# Side-chain swaps in a nanobody against a high-potential iron-sulfur protein

A loop tryptophan was the largest residue at the site, lying among hydrophobic side chains and a few polar ones. It belonged to the target, high-potential iron-sulfur protein isozyme 2 from Ectothiorhodospiraceae, a small electron carrier.

Target sequence: MERLSEDDPAAQALEYRHDASSVQHPAYEEGQTCLNCLLYTDASAQDWGPCSVFPGKLVSANGWCTAWVAR

Starting nanobody: DVQLVESGGGLVQPGGSLRLSCAASGFTISDYDMGWFRQAPGKEREFIGAIYRSLGMIFYAVSVKGRFTISRDNSKNTLYLQMNSLRPEDTAVYYCAATRRFSFQPSYIDYWGQGTLVTVSS

A model of the two together, with the target as the first chain:
Amino acid sequence: MERLSEDDPAAQALEYRHDASSVQHPAYEEGQTCLNCLLYTDASAQDWGPCSVFPGKLVSANGWCTAWVAR
Amino acid sequence: DVQLVESGGGLVQPGGSLRLSCAASGFTISDYDMGWFRQAPGKEREFIGAIYRSLGMIFYAVSVKGRFTISRDNSKNTLYLQMNSLRPEDTAVYYCAATRRFSFQPSYIDYWGQGTLVTVSS
């Protein structure tokens, strides 16, 4: 399964980043990552996992996007 | 005077279907990202899905994906939630939500609806 590129149009629309520590979005709070996001569908995948927002792609477990919501 | 008013809730048997409506007044839904939440008894409010104004992107929590469908009718200023294959664990008060702040975290929601109760029981 292919990894999501930060240059993918859907990733850009949701301001996705592979590394949450580089995020400067106003809604970002330290500690928020794909790994603890409700939409990250495999909580055991600690490196790259599936996400409901980006079907058919793997996202970085340490990443973040504007669709983040707490598990 | 901004309002979001949900309707269409009720009692339904397992395996059944319901369609919820969320009528908006005081703002134009096409200018907002719109979403659905639910709150089961004794639980925190749970995000279930959203439709973004940009690119028309729609996404769902895994618990409802494949069973629930979000749509909107801009001419009626109304958001919809079609719920199929309902299960007892779908029992909750369902809320629609609107935001322009680019986040569905609860503190970033600009407007909440009052909620409509859905009960799934035999």

All structures and outcomes were computed rather than measured, with each effect judged by comparing the scores of predicted interfaces. Each mutant was built on, and compared with, the best design so far, called the template. Numbering ran sequentially along each chain and followed no antibody scheme.

In the starting model, the nanobody's framework lay against target L38, L39, T41 and V69. Its second binding loop, CDR2, reached from the target's helical A10 and L14 to L39, S52, V53 and A67, while CDR3 met target P26, A27, Q32 and the tryptophan, W68.

## 1. F59->Y

Binder F59, in CDR2, rested against target L39, V53 and A67. Swapping it for tyrosine was computed to be unfavorable, and the template stood. The mutant could not be placed reliably on the target. Its added hydroxyl may have been costly to bury among nonpolar neighbors.

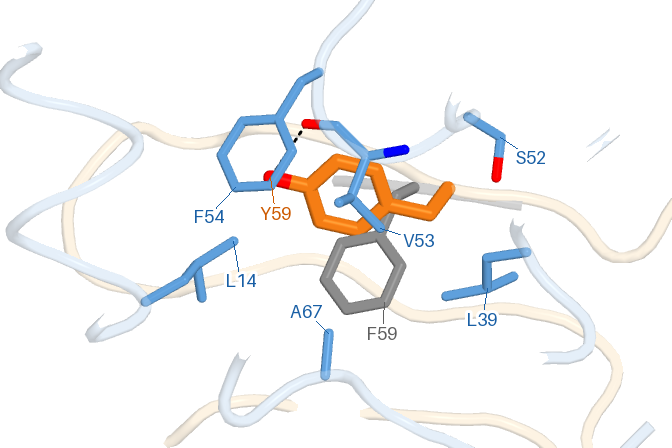
Close-up of F59->Y, with the old side chain gray, the new one orange, and target residues including L39, V53 and A67 blue. These views use one predicted model apiece and draw its polar contacts as dashes; the description keeps to bonds found in a majority of the models.

## 2. Q105->N

In CDR3, binder Q105 hydrogen-bonded to target Q32 and the A27 backbone while leaning on W68. The asparagine mutant was inferior by the score and was set aside. Its binding geometry was uncertain, but an amide held one methylene closer to the backbone plausibly fell short of those partners.

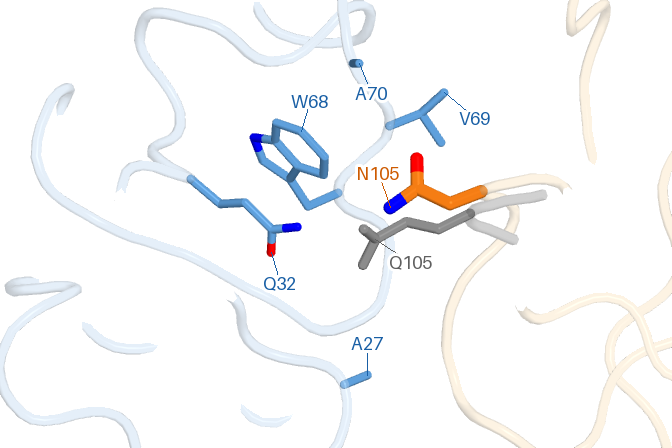
Close-up of Q105->N with target A27, Q32 and W68.

## 3. Y108->F

This swap removed the hydroxyl from binder Y108, a CDR3 residue that hydrogen-bonded to the backbone of target P26 and touched A27. It was computed to be highly favorable, and the mutant became the template. F108 lay against both P26 and A27. Proline and alanine offer a nonpolar surface, so the old hydrogen bond may not have repaid the cost of stripping water from the hydroxyl.

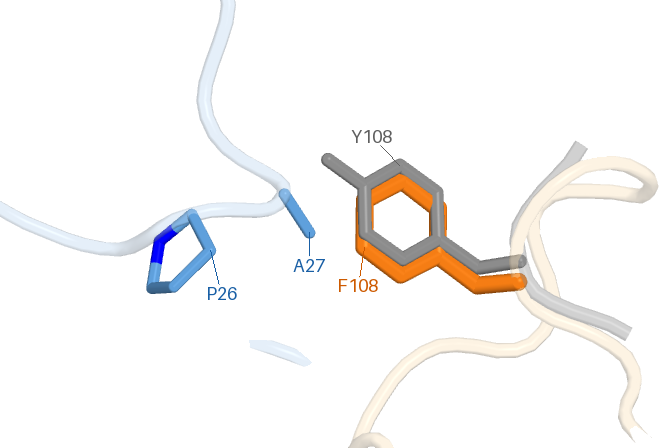
Close-up of Y108->F with target P26 and A27.

## 4. Q105->H

Histidine replaced binder Q105, the partner of target A27, Q32 and W68. By the score, this mutant was far inferior to the template, which was kept. No dependable arrangement of the complex emerged. Histidine can form hydrogen bonds, but its rigid ring probably could not present them as glutamine's flexible amide did.

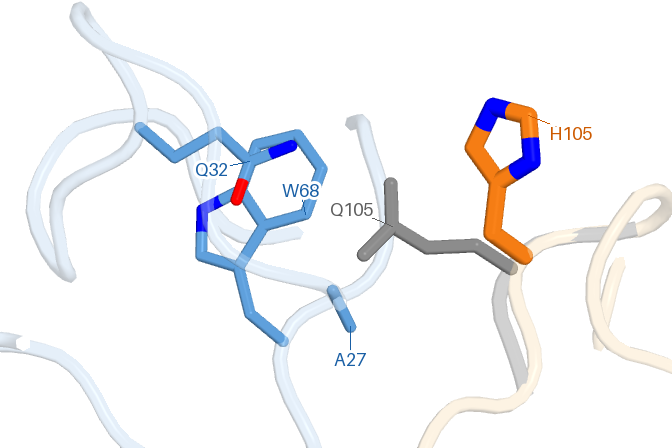
Close-up of Q105->H, laid onto the template's pose, with target A27, Q32 and W68.

## 5. R101->L

Binder R101, in CDR3, only grazed target H25. A swap to leucine left the score essentially level and was not adopted. L101 remained just as marginal, although neighboring binder F102 gained packing and a backbone hydrogen bond with target T66. Added contacts thus did not guarantee a better prediction.

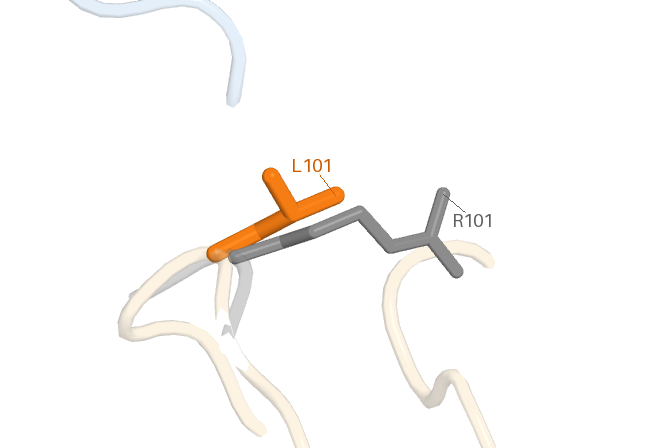
Close-up of R101->L, with no target residue near enough to be drawn.

## 6. R101->T

The same arginine, at the fringe of target H25, was next changed to threonine. This swap was computed to be unfavorable and was dropped. T101 still only brushed H25, and binder F102 again met target T66. The contacts did not explain the decline, though threonine's branching near the backbone may have suited the loop poorly.

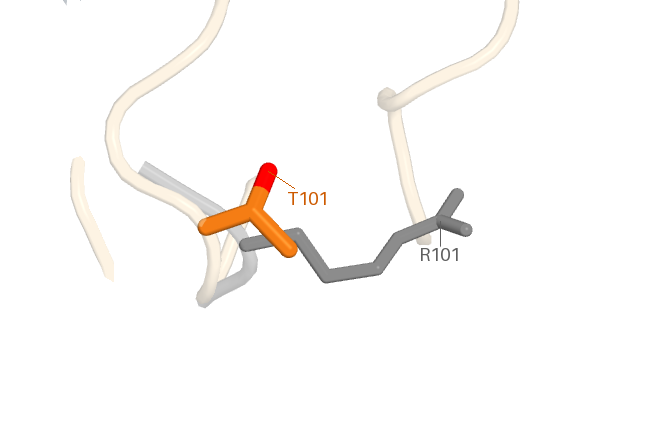
Close-up of R101->T, with no target residue within drawing range.

## 7. Y52->I and Q105->N

Binder Y52, which sat against target L14 from CDR2, became isoleucine, while Q105, the contact for target A27, Q32 and W68, became asparagine. The pair proved far inferior by the score and was discarded. The model gave no trustworthy placement. Q105->N had been unfavorable alone on the earlier template and probably contributed, but the share of Y52->I was unknown.

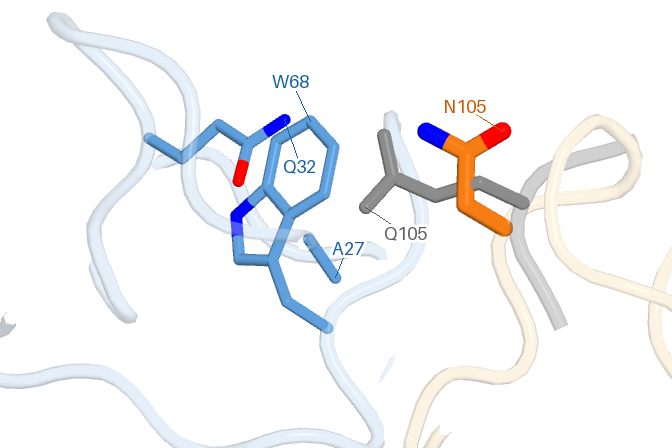
Close-up of Q105->N with target A27, Q32 and W68.

## 8. F104->L

Leucine was substituted for binder F104, a CDR3 residue in glancing contact with target V69. The computed effect was neutral, so the template kept phenylalanine. L104 settled against target A67 and V69, suggesting that this position accepted either hydrophobic shape and gained little from closer packing.

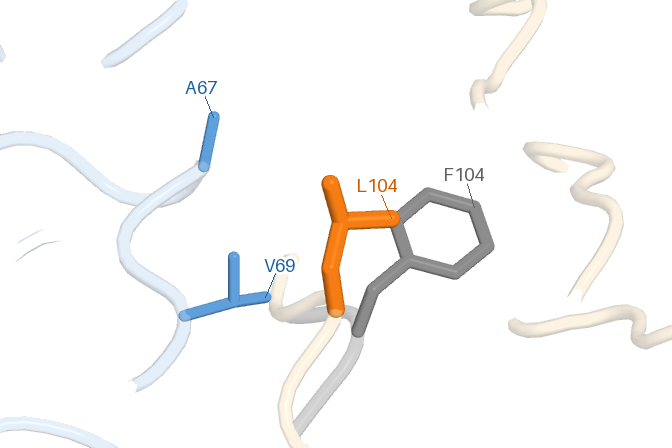
Close-up of F104->L with target A67 and V69.

## 9. R101->L and S107->K

Binder R101, which skimmed target H25, became leucine, and S107, which had no lasting target contact, became lysine. This CDR3 mutant was superior by the score, and both swaps were carried forward. K107 formed a salt bridge with target E29, while L101 stayed at the edge of H25. Binder L55 also gained contact with target A10, and binder F102 with target T66. Because R101->L alone had been neutral, the new charge pair was the likelier cause, although the swaps may have cooperated.

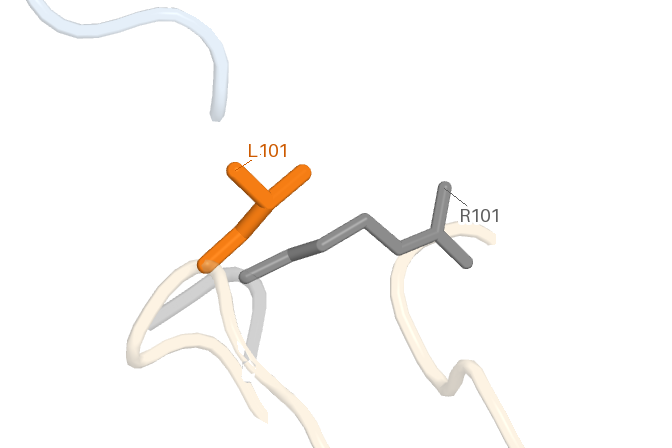
Close-up of R101->L, with no target residue close enough to appear.

## 10. F102->H

Binder F102 now rested on target T66. Its swap to histidine was computed to be favorable and entered the template. H102 kept the T66 contact, and binder L101 gained a backbone hydrogen bond to target H25. The smaller, more polar ring may have suited the threonine's surroundings and let CDR3 settle closer.

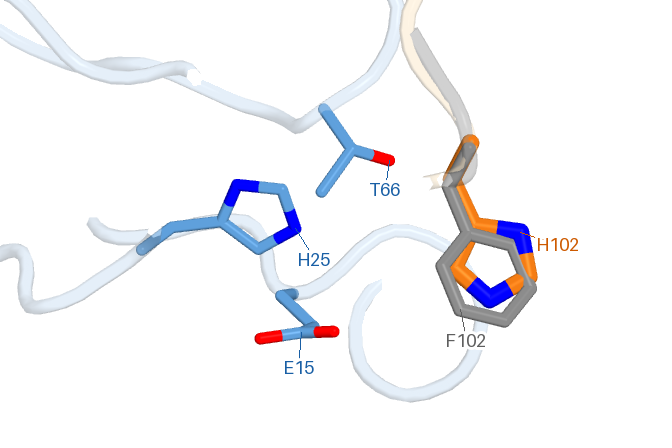
Close-up of F102->H with target E15, H25 and T66.

## 11. Y52->W and F108->G

Tryptophan replaced binder Y52 beside target L14, and glycine replaced binder F108 on target P26 and A27. Together they were computed to be strongly unfavorable, and neither was kept. W52 reached both L14 and A67, but G108 had no stable contact. Binder H102 gained a backbone hydrogen bond to target T66, while binder M57 lost target F54. Removing the F108 ring and loosening the loop was a plausible cause, though neither swap was tested alone.

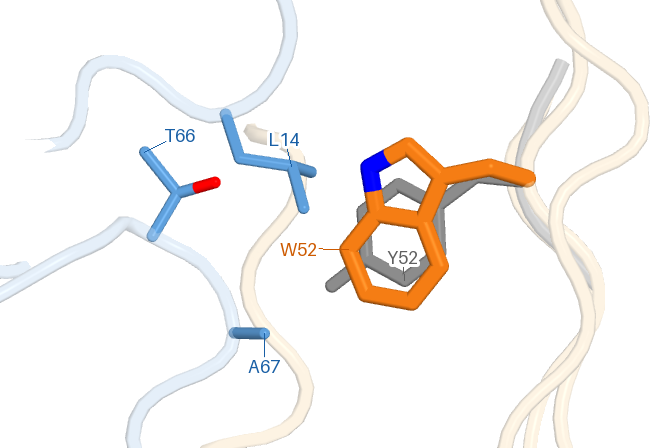
Close-up of Y52->W with target L14, T66 and A67.

## 12. Y52->N and H102->Y

This mutant put asparagine at binder Y52, which touched target L14, and tyrosine at binder H102, which touched target T66. It scored as inferior, leaving the template unchanged. Both new side chains kept those partners, while binder L55 shifted from target A10 to A13. Either a small polar group beside L14 or a bulkier ring beside T66 could have been responsible.

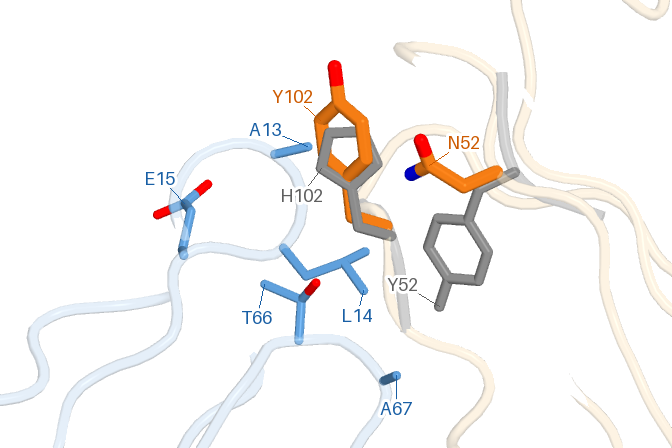
Close-up of H102->Y and Y52->N with target A13, L14, E15, T66 and A67.

## 13. L55->T and H102->L

Binder L55, a CDR2 residue lying on the target's helical P9 and A10, became threonine, and binder H102, on target T66, became leucine. The score placed the mutant far below the template, which was retained. L102 still met T66, but T55 merely grazed target A13, and binder M57 parted from target F54. Poorer coverage of the helix may have mattered, although it could not be separated from the loss of histidine.

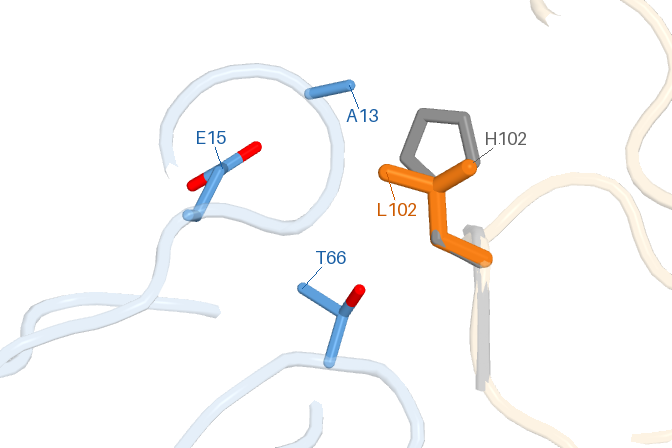
Close-up of H102->L with target A13, E15 and T66.

## 14. Y52->L and Q105->A

Binder Y52, next to target L14, was swapped for leucine, and Q105, which engaged target A27, Q32 and W68, for alanine. The combination was computed to be very unfavorable and was rejected. L52 preserved the L14 contact, whereas A105 held no steady partner. Among backbone hydrogen bonds, binder H102 gained its link to target T66 and binder L101 lost its link to target H25. Truncating the glutamine was the likelier cause, though unproven.

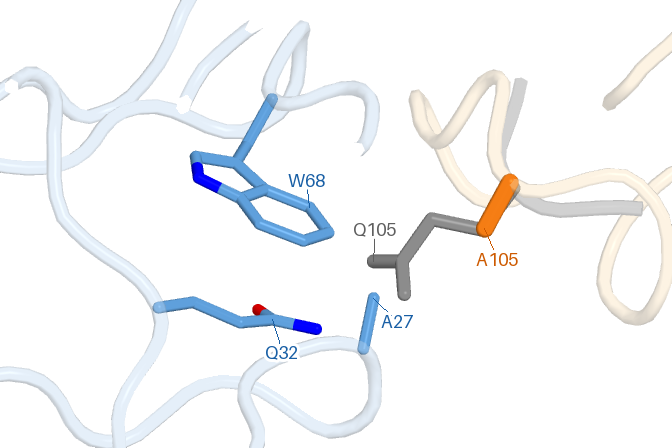
Close-up of Q105->A with target A27, Q32 and W68.

## 15. Y52->F

Here binder Y52, packed against target L14, lost only its hydroxyl. The result was inferior by the score, so tyrosine stayed. F52 touched target L14 and A67, but binder L55 lost target A10. The hydroxyl had shown no hydrogen bond to the target, so it may have helped position CDR2. The same chemical change had been highly favorable at binder position 108, showing how much the setting mattered.

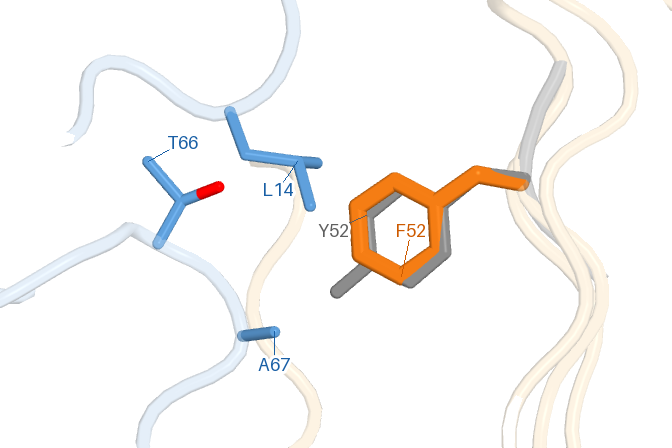
Close-up of Y52->F with target L14, T66 and A67.

## 16. M57->Y

Binder M57, in CDR2, nestled among target A10, L14 and F54. Tyrosine there was computed to be strongly unfavorable and was not retained. Y57 kept A10 and L14 but missed F54, and binder L55 came away from A10. Flexible methionine probably followed a contour that a broad, rigid ring could not.

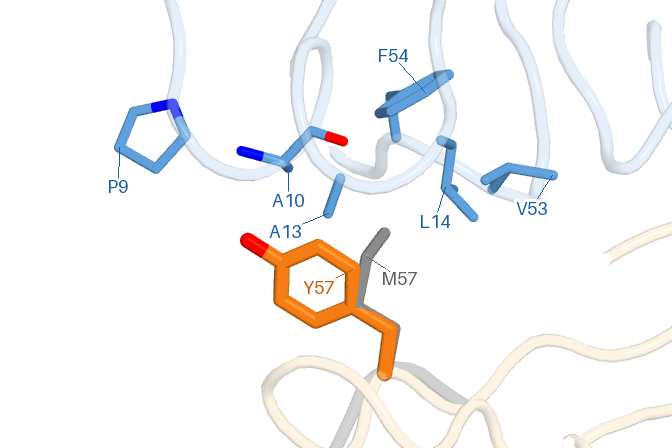
Close-up of M57->Y with target residues including A10, L14 and F54.

## 17. F59->D and H102->T

Aspartate replaced binder F59 among target L39, V53 and A67, and threonine replaced binder H102 on target T66. The mutant was inferior by the score, and the template held. D59 retained L39 and V53 but not A67, while T102 stayed on T66. Binder F47 lost target L39, and binder L101 traded its backbone hydrogen bond for packing on target H25 and P26. A charge in a nonpolar patch was probably costly, but the two effects were not separated.

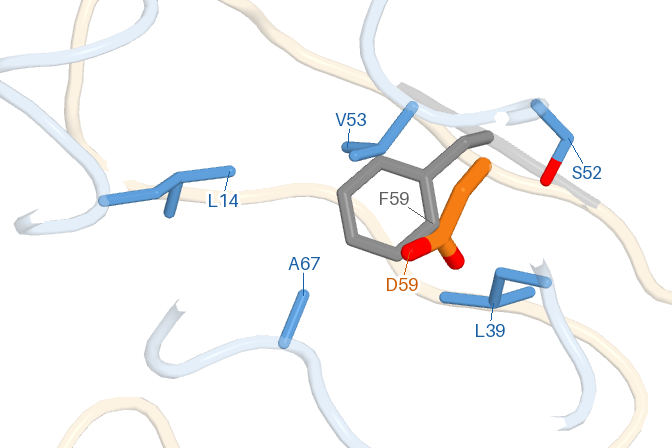
Close-up of F59->D with target residues including L39, V53 and A67.

## 18. Y52->I and Q105->M

Binder Y52, on target L14, became isoleucine, and Q105, which spanned target A27, Q32 and W68, became methionine. By the score the mutant was far inferior, and it was set aside. I52 still touched L14, and M105 lay on W68 without glutamine's hydrogen bonds. Binder L55 lost target A10, while binder H102 gained a backbone hydrogen bond to target T66. Length without an amide appeared insufficient at position 105, although I52 may have shared the blame.

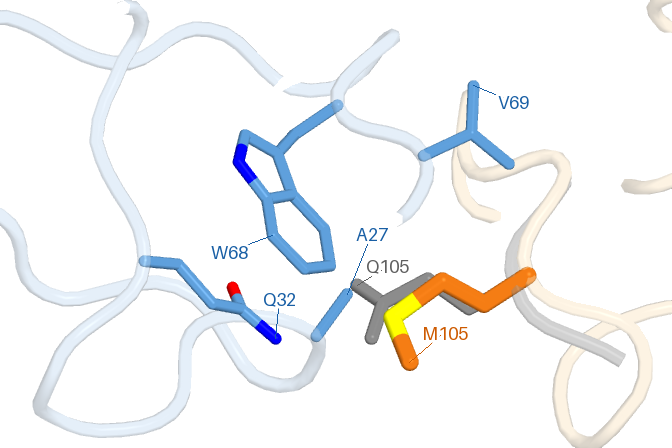
Close-up of Q105->M with target A27, Q32, W68 and V69.

## The final design and the target's preferences

The best design was mutant 10, which carried R101->L, F102->H, S107->K and Y108->F. It was far superior to the start by the score, and its interface was predicted with confidence.

Final sequence: DVQLVESGGGLVQPGGSLRLSCAASGFTISDYDMGWFRQAPGKEREFIGAIYRSLGMIFYAVSVKGRFTISRDNSKNTLYLQMNSLRPEDTAVYYCAATRLHSFQPKFIDYWGQGTLVTVSS

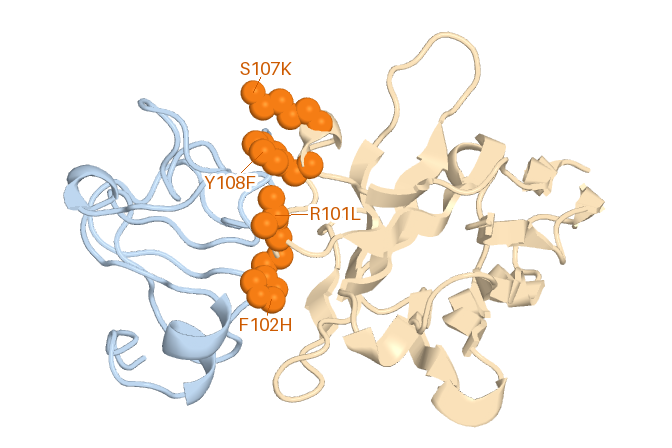
The whole final complex, with the target pale blue, the binder pale orange, and side chains that differ from the start as orange spheres.

The predictions favored a largely hydrophobic CDR2 face: tyrosine at 52 against target L14, leucine at 55 on P9 and A10, flexible methionine at 57 reaching F54, and phenylalanine at 59 among L39, V53 and A67. In the framework, F47 covered target L38, L39 and V69, Y60 made a backbone hydrogen bond to target S52, and V62 met target T41, though none of these was varied.

In CDR3, the predictions favored glutamine at 105 to hydrogen-bond beside target W68, a nonpolar ring at 108 over P26 and A27, histidine at 102 on T66, and probably a positive charge at 107 facing E29. Binder positions 101 and 104 accepted leucine with little effect.

The single swaps to avoid were asparagine or histidine at 105, tyrosine at 57 or 59, phenylalanine at 52 and threonine at 101. Every mutant that altered binder Y52 or Q105 was computed to be unfavorable, even when it added contacts elsewhere.